The site on this SprT-like domain-containing protein from Pseudomonadota poses a mixed chemical problem. Nonpolar side chains from its helices and loops lie among arginines, a lysine and several acidic residues, so a nanobody has to cover greasy surface without burying charges unpaired.

Target sequence: MRKRTTDGRETPGPGGRLHLTPDCMENAYEYLRTTLPFRRMNLPHADNLVFRVMGARDRFGHFRGRIKTKPELNEIGVSIRVVKSTDLLMATMAHEMIHLYQHENGSCTRSSHNSEFERIAARVCRIHGFDRETF

Starting nanobody (VHH): QVQLVESGGGLVQPGGSLRLSCAASGSISSFFMVGWYRQAPGEQRESVASMISEESIEYADSVKGRFTISRDNAKNTVALQMNSLKPEDTAVYYCHAAKAHRGSLISYWGQGTQVTVSS

All structures here are models, and each verdict on binding is a prediction drawn from the modeled interface rather than a measurement. Numbering is sequential along each chain, not by an antibody scheme. Every change is made in the binder and judged against the current lead, initially the starting nanobody.

## Trial 1: E55K, G103V, S104N

Glu55 in CDR2 grazes target Arg17. In CDR3, Gly103 makes a backbone hydrogen bond with target Phe60, and Ser104 brushes the target's Asp58 to Phe60 stretch.

The three changes together are predicted to impair binding. Val103 keeps the backbone bond and reaches target His95, while the other two positions remain peripheral. Binder Arg102 gains a hydrogen bond to the target's Phe135 backbone, but binder Ala100 loses target Thr134. CDR3 may sit less comfortably, though no single change can be blamed.

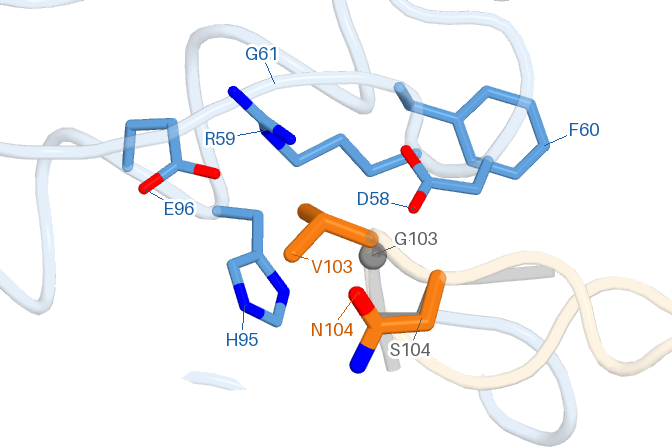
G103V and S104N near target Asp58, Arg59, Phe60 and His95, with old side chains in gray, new ones in orange and target residues in blue. Here and below, any dashes link polar atoms that lie close in one sampled model; the text goes by what most predictions agree on, which may be fewer bonds.

## Trial 2: I57L

Ile57 in CDR2 has no lasting contact with the target. With leucine there, the design comes out about level in the prediction, and the change is not kept. Leu57 also finds no steady partner, which probably explains the indifference.

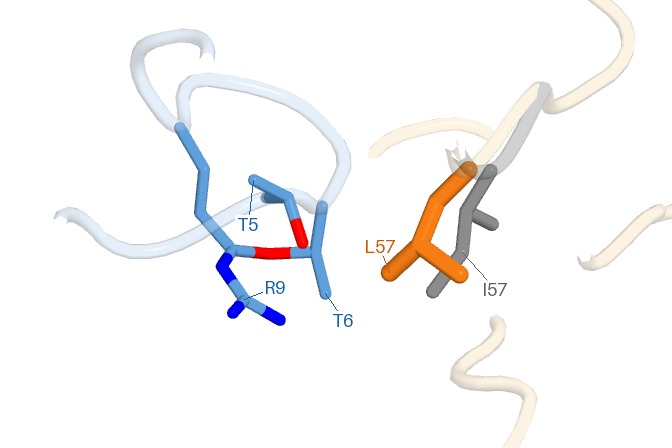
I57L with target Thr5, Thr6 and Arg9.

## Trial 3: F32W

Phe32 in CDR1 rests on a hydrophobic patch formed by target Phe60, Val82 and Leu88. The tryptophan variant is expected to be a much weaker binder.

Trp32 touches the same residues, and binder Ile52 adds contact with target Lys84, so the contacts alone do not explain the loss. The larger indole may simply fit the patch poorly.

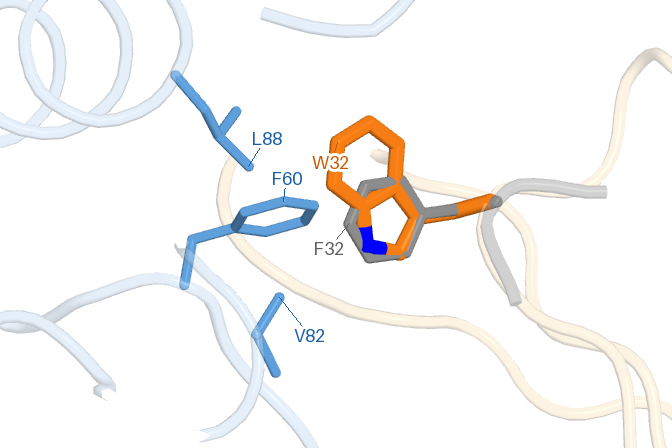
F32W with target Phe60, Val82 and Leu88.

## Trial 4: Y59V

Tyr59 in CDR2 does not consistently touch the target. Valine leaves predicted binding essentially unchanged, so tyrosine stays.

Val59 is no more engaged. Elsewhere, binder Tyr37 and Ser50 gain hydrogen bonds to target Arg57 and binder Ser56 meets target Lys84, while binder Ile52 leaves target Val82. These shifts apparently bring no net benefit.

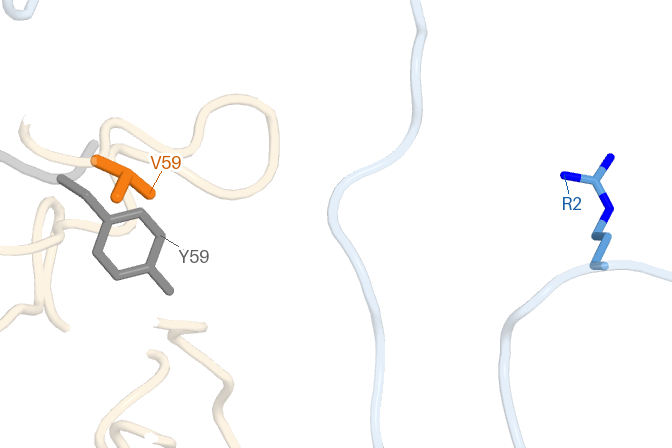
Y59V with target Arg2.

## Trial 5: Y59R, A100L, S104A

Of these binder residues, only Ala100 in CDR3 is firmly engaged, against target Phe60 and Thr134. Tyr59 has no regular partner, and Ser104 skims the target's Asp58 to Phe60 loop.

This variant comes out far behind in the prediction. It cannot be placed reliably on the target, so its contacts are unknown. Leucine might crowd position 100, but the other changes could matter too.

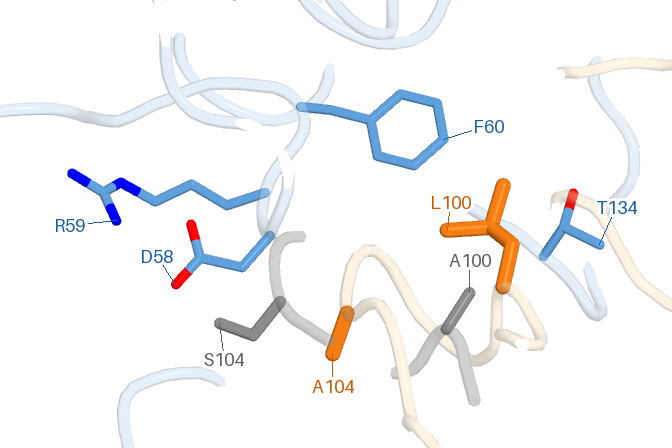
A100L and S104A with target Asp58, Arg59, Phe60 and Thr134.

## Trial 6: F32Y

This change adds a hydroxyl to the CDR1 ring that lies against target Phe60, Val82 and Leu88. Binding is predicted to stay about the same, and Phe32 is retained.

Tyr32 preserves the packing and hydrogen bonds to the target's Val82 backbone, while binder Ile52 picks up target Lys84. The new bond may only repay the cost of stripping water from the hydroxyl.

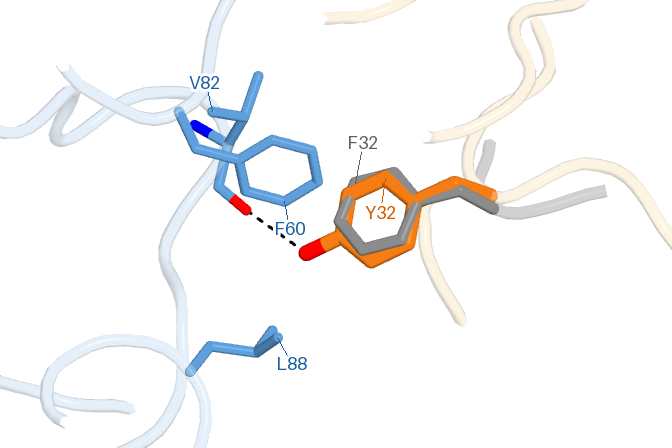
F32Y with target Phe60, Val82 and Leu88.

## Trial 7: A100M, R102M, S104F

Arg102 in CDR3 forms a salt bridge with target Glu118, leans on His113 and pairs its backbone with Thr134. Binder Ala100 contacts target Phe60 and Thr134, and binder Ser104 touches the target only lightly.

The set is predicted to impair binding severely, and no dependable model of the complex emerges. Methionine cannot replace the salt bridge, which is one plausible cause. Added bulk at positions 100 and 104 is another.

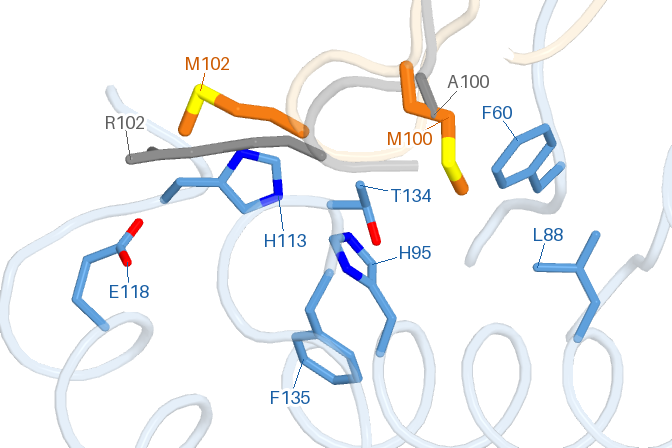
R102M and A100M with target residues including Phe60, His113, Glu118 and Thr134.

## Trial 8: H101F

His101 in CDR3 makes only glancing contact with target Thr134. The phenylalanine variant is expected to be a stronger binder and becomes the current lead.

Phe101 lies against target Glu133. Binder Arg102 and Gly103 gain backbone hydrogen bonds with target Glu133 and Thr134, respectively, and binder Ser47 meets target Arg57. In exchange, Arg102 leaves target His113, and CDR3 loses its backbone bonds to target Phe60 and Asp58. The less polar ring seems to settle the loop against the target's C-terminal segment.

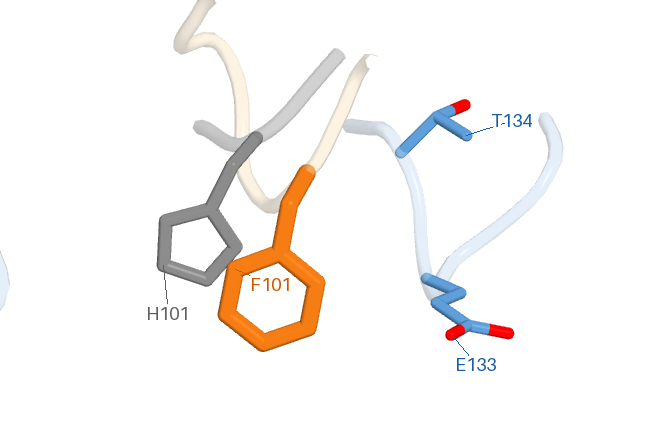
H101F with target Glu133 and Thr134.

## Trial 9: R102P, G103E, L105H

In the current lead, Arg102 pairs with target Glu118, and both it and Gly103 make backbone bonds along the target's Glu133 to Phe135 segment. Leu105, also in CDR3, covers target Asp58, Arg59, Phe60 and Val82.

In the prediction, this combination comes out far behind, with no trustworthy binding geometry. Each change offers a possible reason: proline removes a charge and a backbone hydrogen bond donor, glutamate brings charge near nonpolar surface, and histidine is more polar than leucine.

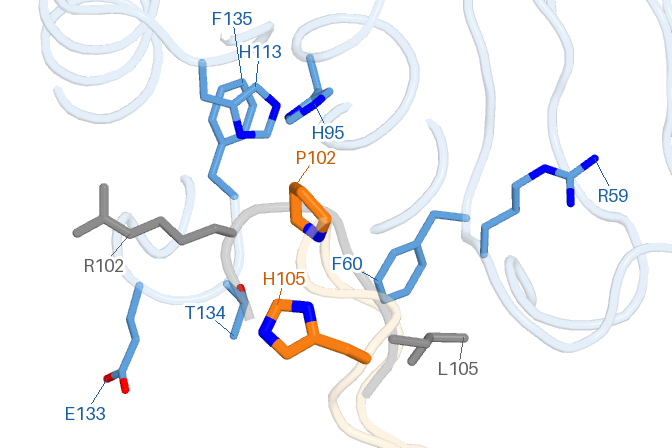
L105H and R102P, overlaid on the earlier design's pose, with target residues including Arg59, Phe60, Glu133 and Thr134.

## Trial 10: A98G, A100Y, G103M

All three positions are in CDR3. Ala98 makes no persistent contact, Ala100 sits against target Phe60 and Thr134, and Gly103 bonds through its backbone to target Thr134 and Phe135. Together the changes are predicted to improve binding, and all three join H101F in the current lead.

Met103 nestles among target Phe60, Ala91, Thr92, His95 and Phe135, with backbone bonds to Phe60 and Thr134. Binder Tyr100 lies on target Arg59 and Phe60 and hydrogen bonds to the Arg57 backbone, while binder Gly98 stays unengaged. Binder Tyr37 and Ser50 gain hydrogen bonds to target Arg57, and binder Arg102 regains target His113, although binder Glu58 loses its salt bridge to target Lys84.

Filling space left empty by small residues is a likely explanation, but the individual contributions cannot be separated.

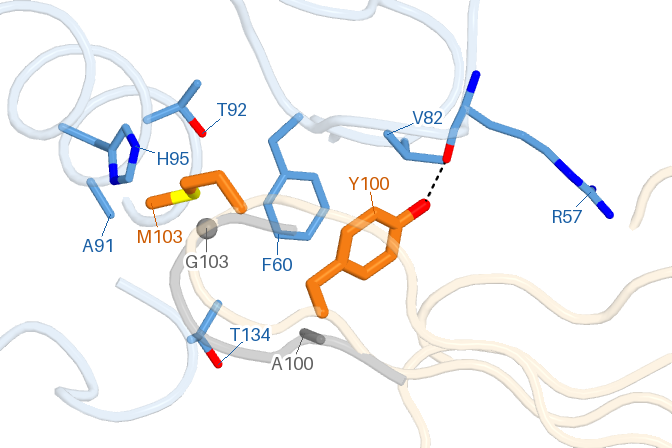
G103M and A100Y with target residues including Arg57, Phe60, Ala91, Thr92 and His95.

## Trial 11: F32H, Y100A, M103R

Binder Phe32, Tyr100 and Met103 all touch target Phe60, with Met103 also reaching the helix that carries target Ala91, Thr92 and His95. Replacing them is expected to give a much weaker binder.

His32 bonds to the target's Val82 backbone but gives up packing with Val82 and Leu88. Ala100 returns to target Phe60 and Thr134, and the hydrogen bonds from binder positions 37, 50 and 100 to target Arg57 disappear. Arg103 keeps most of methionine's neighbors and adds hydrogen bonds to target Thr134. These probably cannot offset lost packing and a partly buried charge.

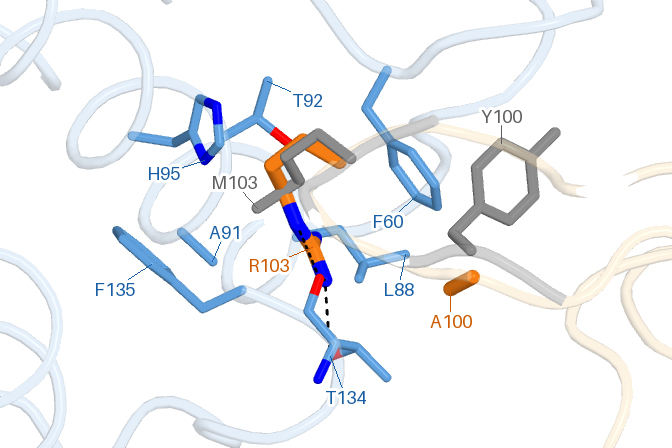
M103R and Y100A with target residues including Phe60, Ala91, His95 and Thr134.

## Trial 12: E58I

In the current lead, Glu58 in CDR2 forms salt bridges with target Arg57 and Arg81. Isoleucine is predicted to impair binding sharply, and the nanobody's placement becomes uncertain. Since this change stands alone, it suggests that the two arginines need an acidic partner here.

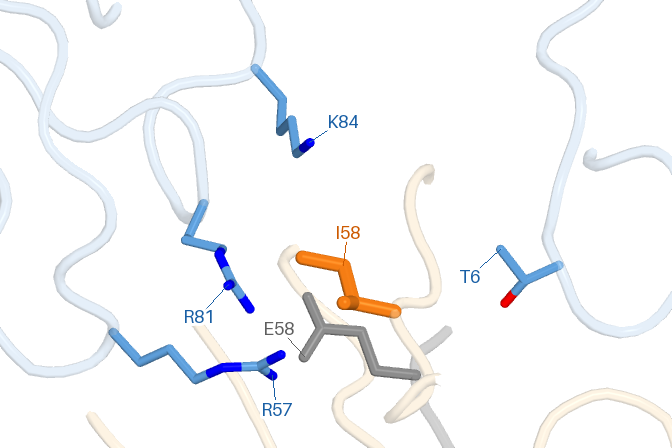
E58I with target Thr6, Arg57, Arg81 and Lys84.

## Trial 13: M103L

Met103 occupies the space bounded by target Phe60, Ala91, Thr92, His95 and Phe135. The leucine variant comes out far behind in the prediction and yields no reliable contacts to inspect.

Both side chains are hydrophobic and similar in size, so shape is the likely difference. Methionine's longer, flexible chain may thread in where branched leucine cannot.

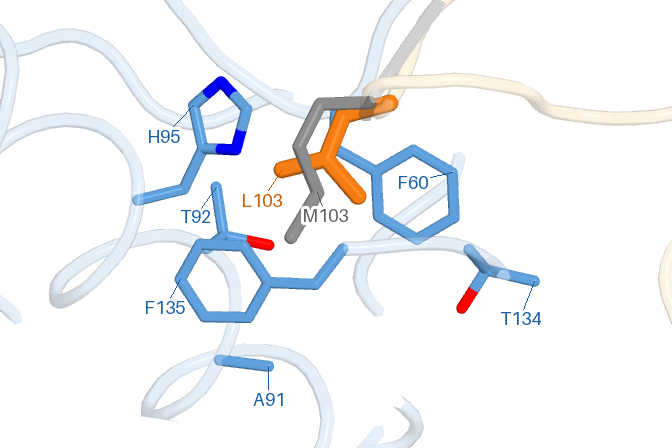
M103L with target Phe60, Ala91, Thr92, His95, Thr134 and Phe135.

## Trial 14: L105G

Leu105 now rests against target Asp58 and shares a backbone hydrogen bond with it. With glycine, the design is expected to be a far weaker binder, and no convincing bound arrangement is found.

Glycine could in principle make the same backbone bond, so the loss probably reflects missing side-chain packing, a floppier CDR3, or both.

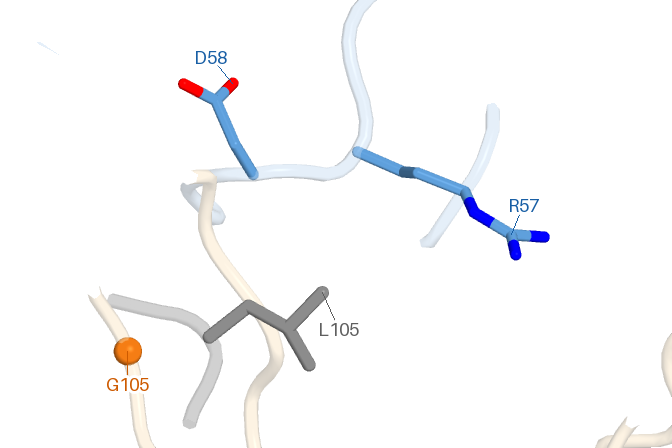
L105G, overlaid on the earlier design's pose, with target Arg57 and Asp58.

## Trial 15: I52Q, Y100Q, R102G

Ile52 in CDR2 touches target Val82, and Tyr100 engages target Arg57, Arg59 and Phe60. Binder Arg102 pairs with target Glu118, contacts His113 and Phe135, and bonds to the backbone from Arg132 to Thr134. These changes are predicted to impair binding greatly and are dropped.

The nanobody shifts on the target. Gln52 and Gln100 find hydrogen bonds to the backbones of target Val82 and Thr134, respectively, but Gly102 makes only faint contact, and binder Phe101 loses target Glu133. Losing the arginine anchor plausibly contributes, though this trial does not isolate it.

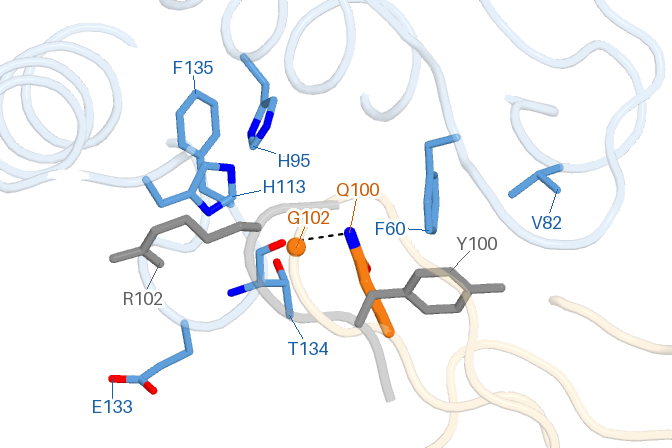
R102G and Y100Q with target residues including Phe60, His113, Glu133, Thr134 and Phe135.

## What this target wants

The best design overall is the one from trial 10, carrying A98G, A100Y, H101F and G103M. It is expected to be a much stronger binder than the starting nanobody, although confidence in its modeled interface is only moderate.

Final sequence: QVQLVESGGGLVQPGGSLRLSCAASGSISSFFMVGWYRQAPGEQRESVASMISEESIEYADSVKGRFTISRDNAKNTVALQMNSLKPEDTAVYYCHAGKYFRMSLISYWGQGTQVTVSS

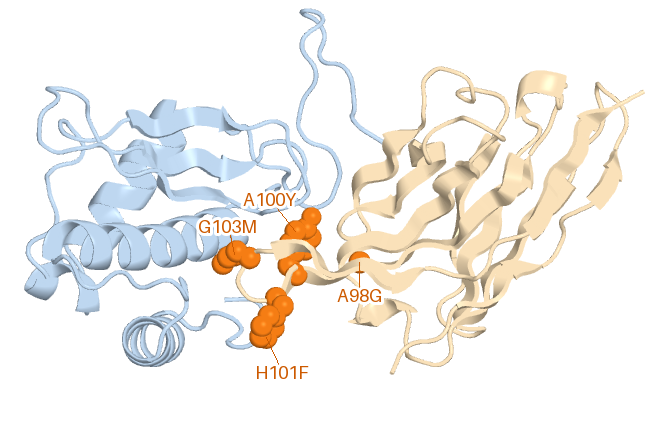
The whole final complex, with the target in pale blue, the binder in pale orange and the side chains that differ from the start as orange spheres.

The predictions favor a binder that surrounds target Phe60 with well-fitted, largely nonpolar side chains: phenylalanine or tyrosine at 32, tyrosine at 100 and methionine at 103. They also favor Phe101 against target Glu133 and Leu105 against target Asp58, with the CDR3 backbone hydrogen bonded to both target loops.

Around that core, they favor complementary charges, with binder Glu58 facing target Arg57 and Arg81, and binder Arg102 facing target Glu118. Support for Tyr100 and Arg102 comes only from combined changes and is therefore less direct.

They argue against tryptophan at 32, isoleucine at 58, leucine at 103 and glycine at 105. More tentatively, they discourage trading hydrophobic packing for polar or charged groups in the core, even when those groups find new hydrogen bonds.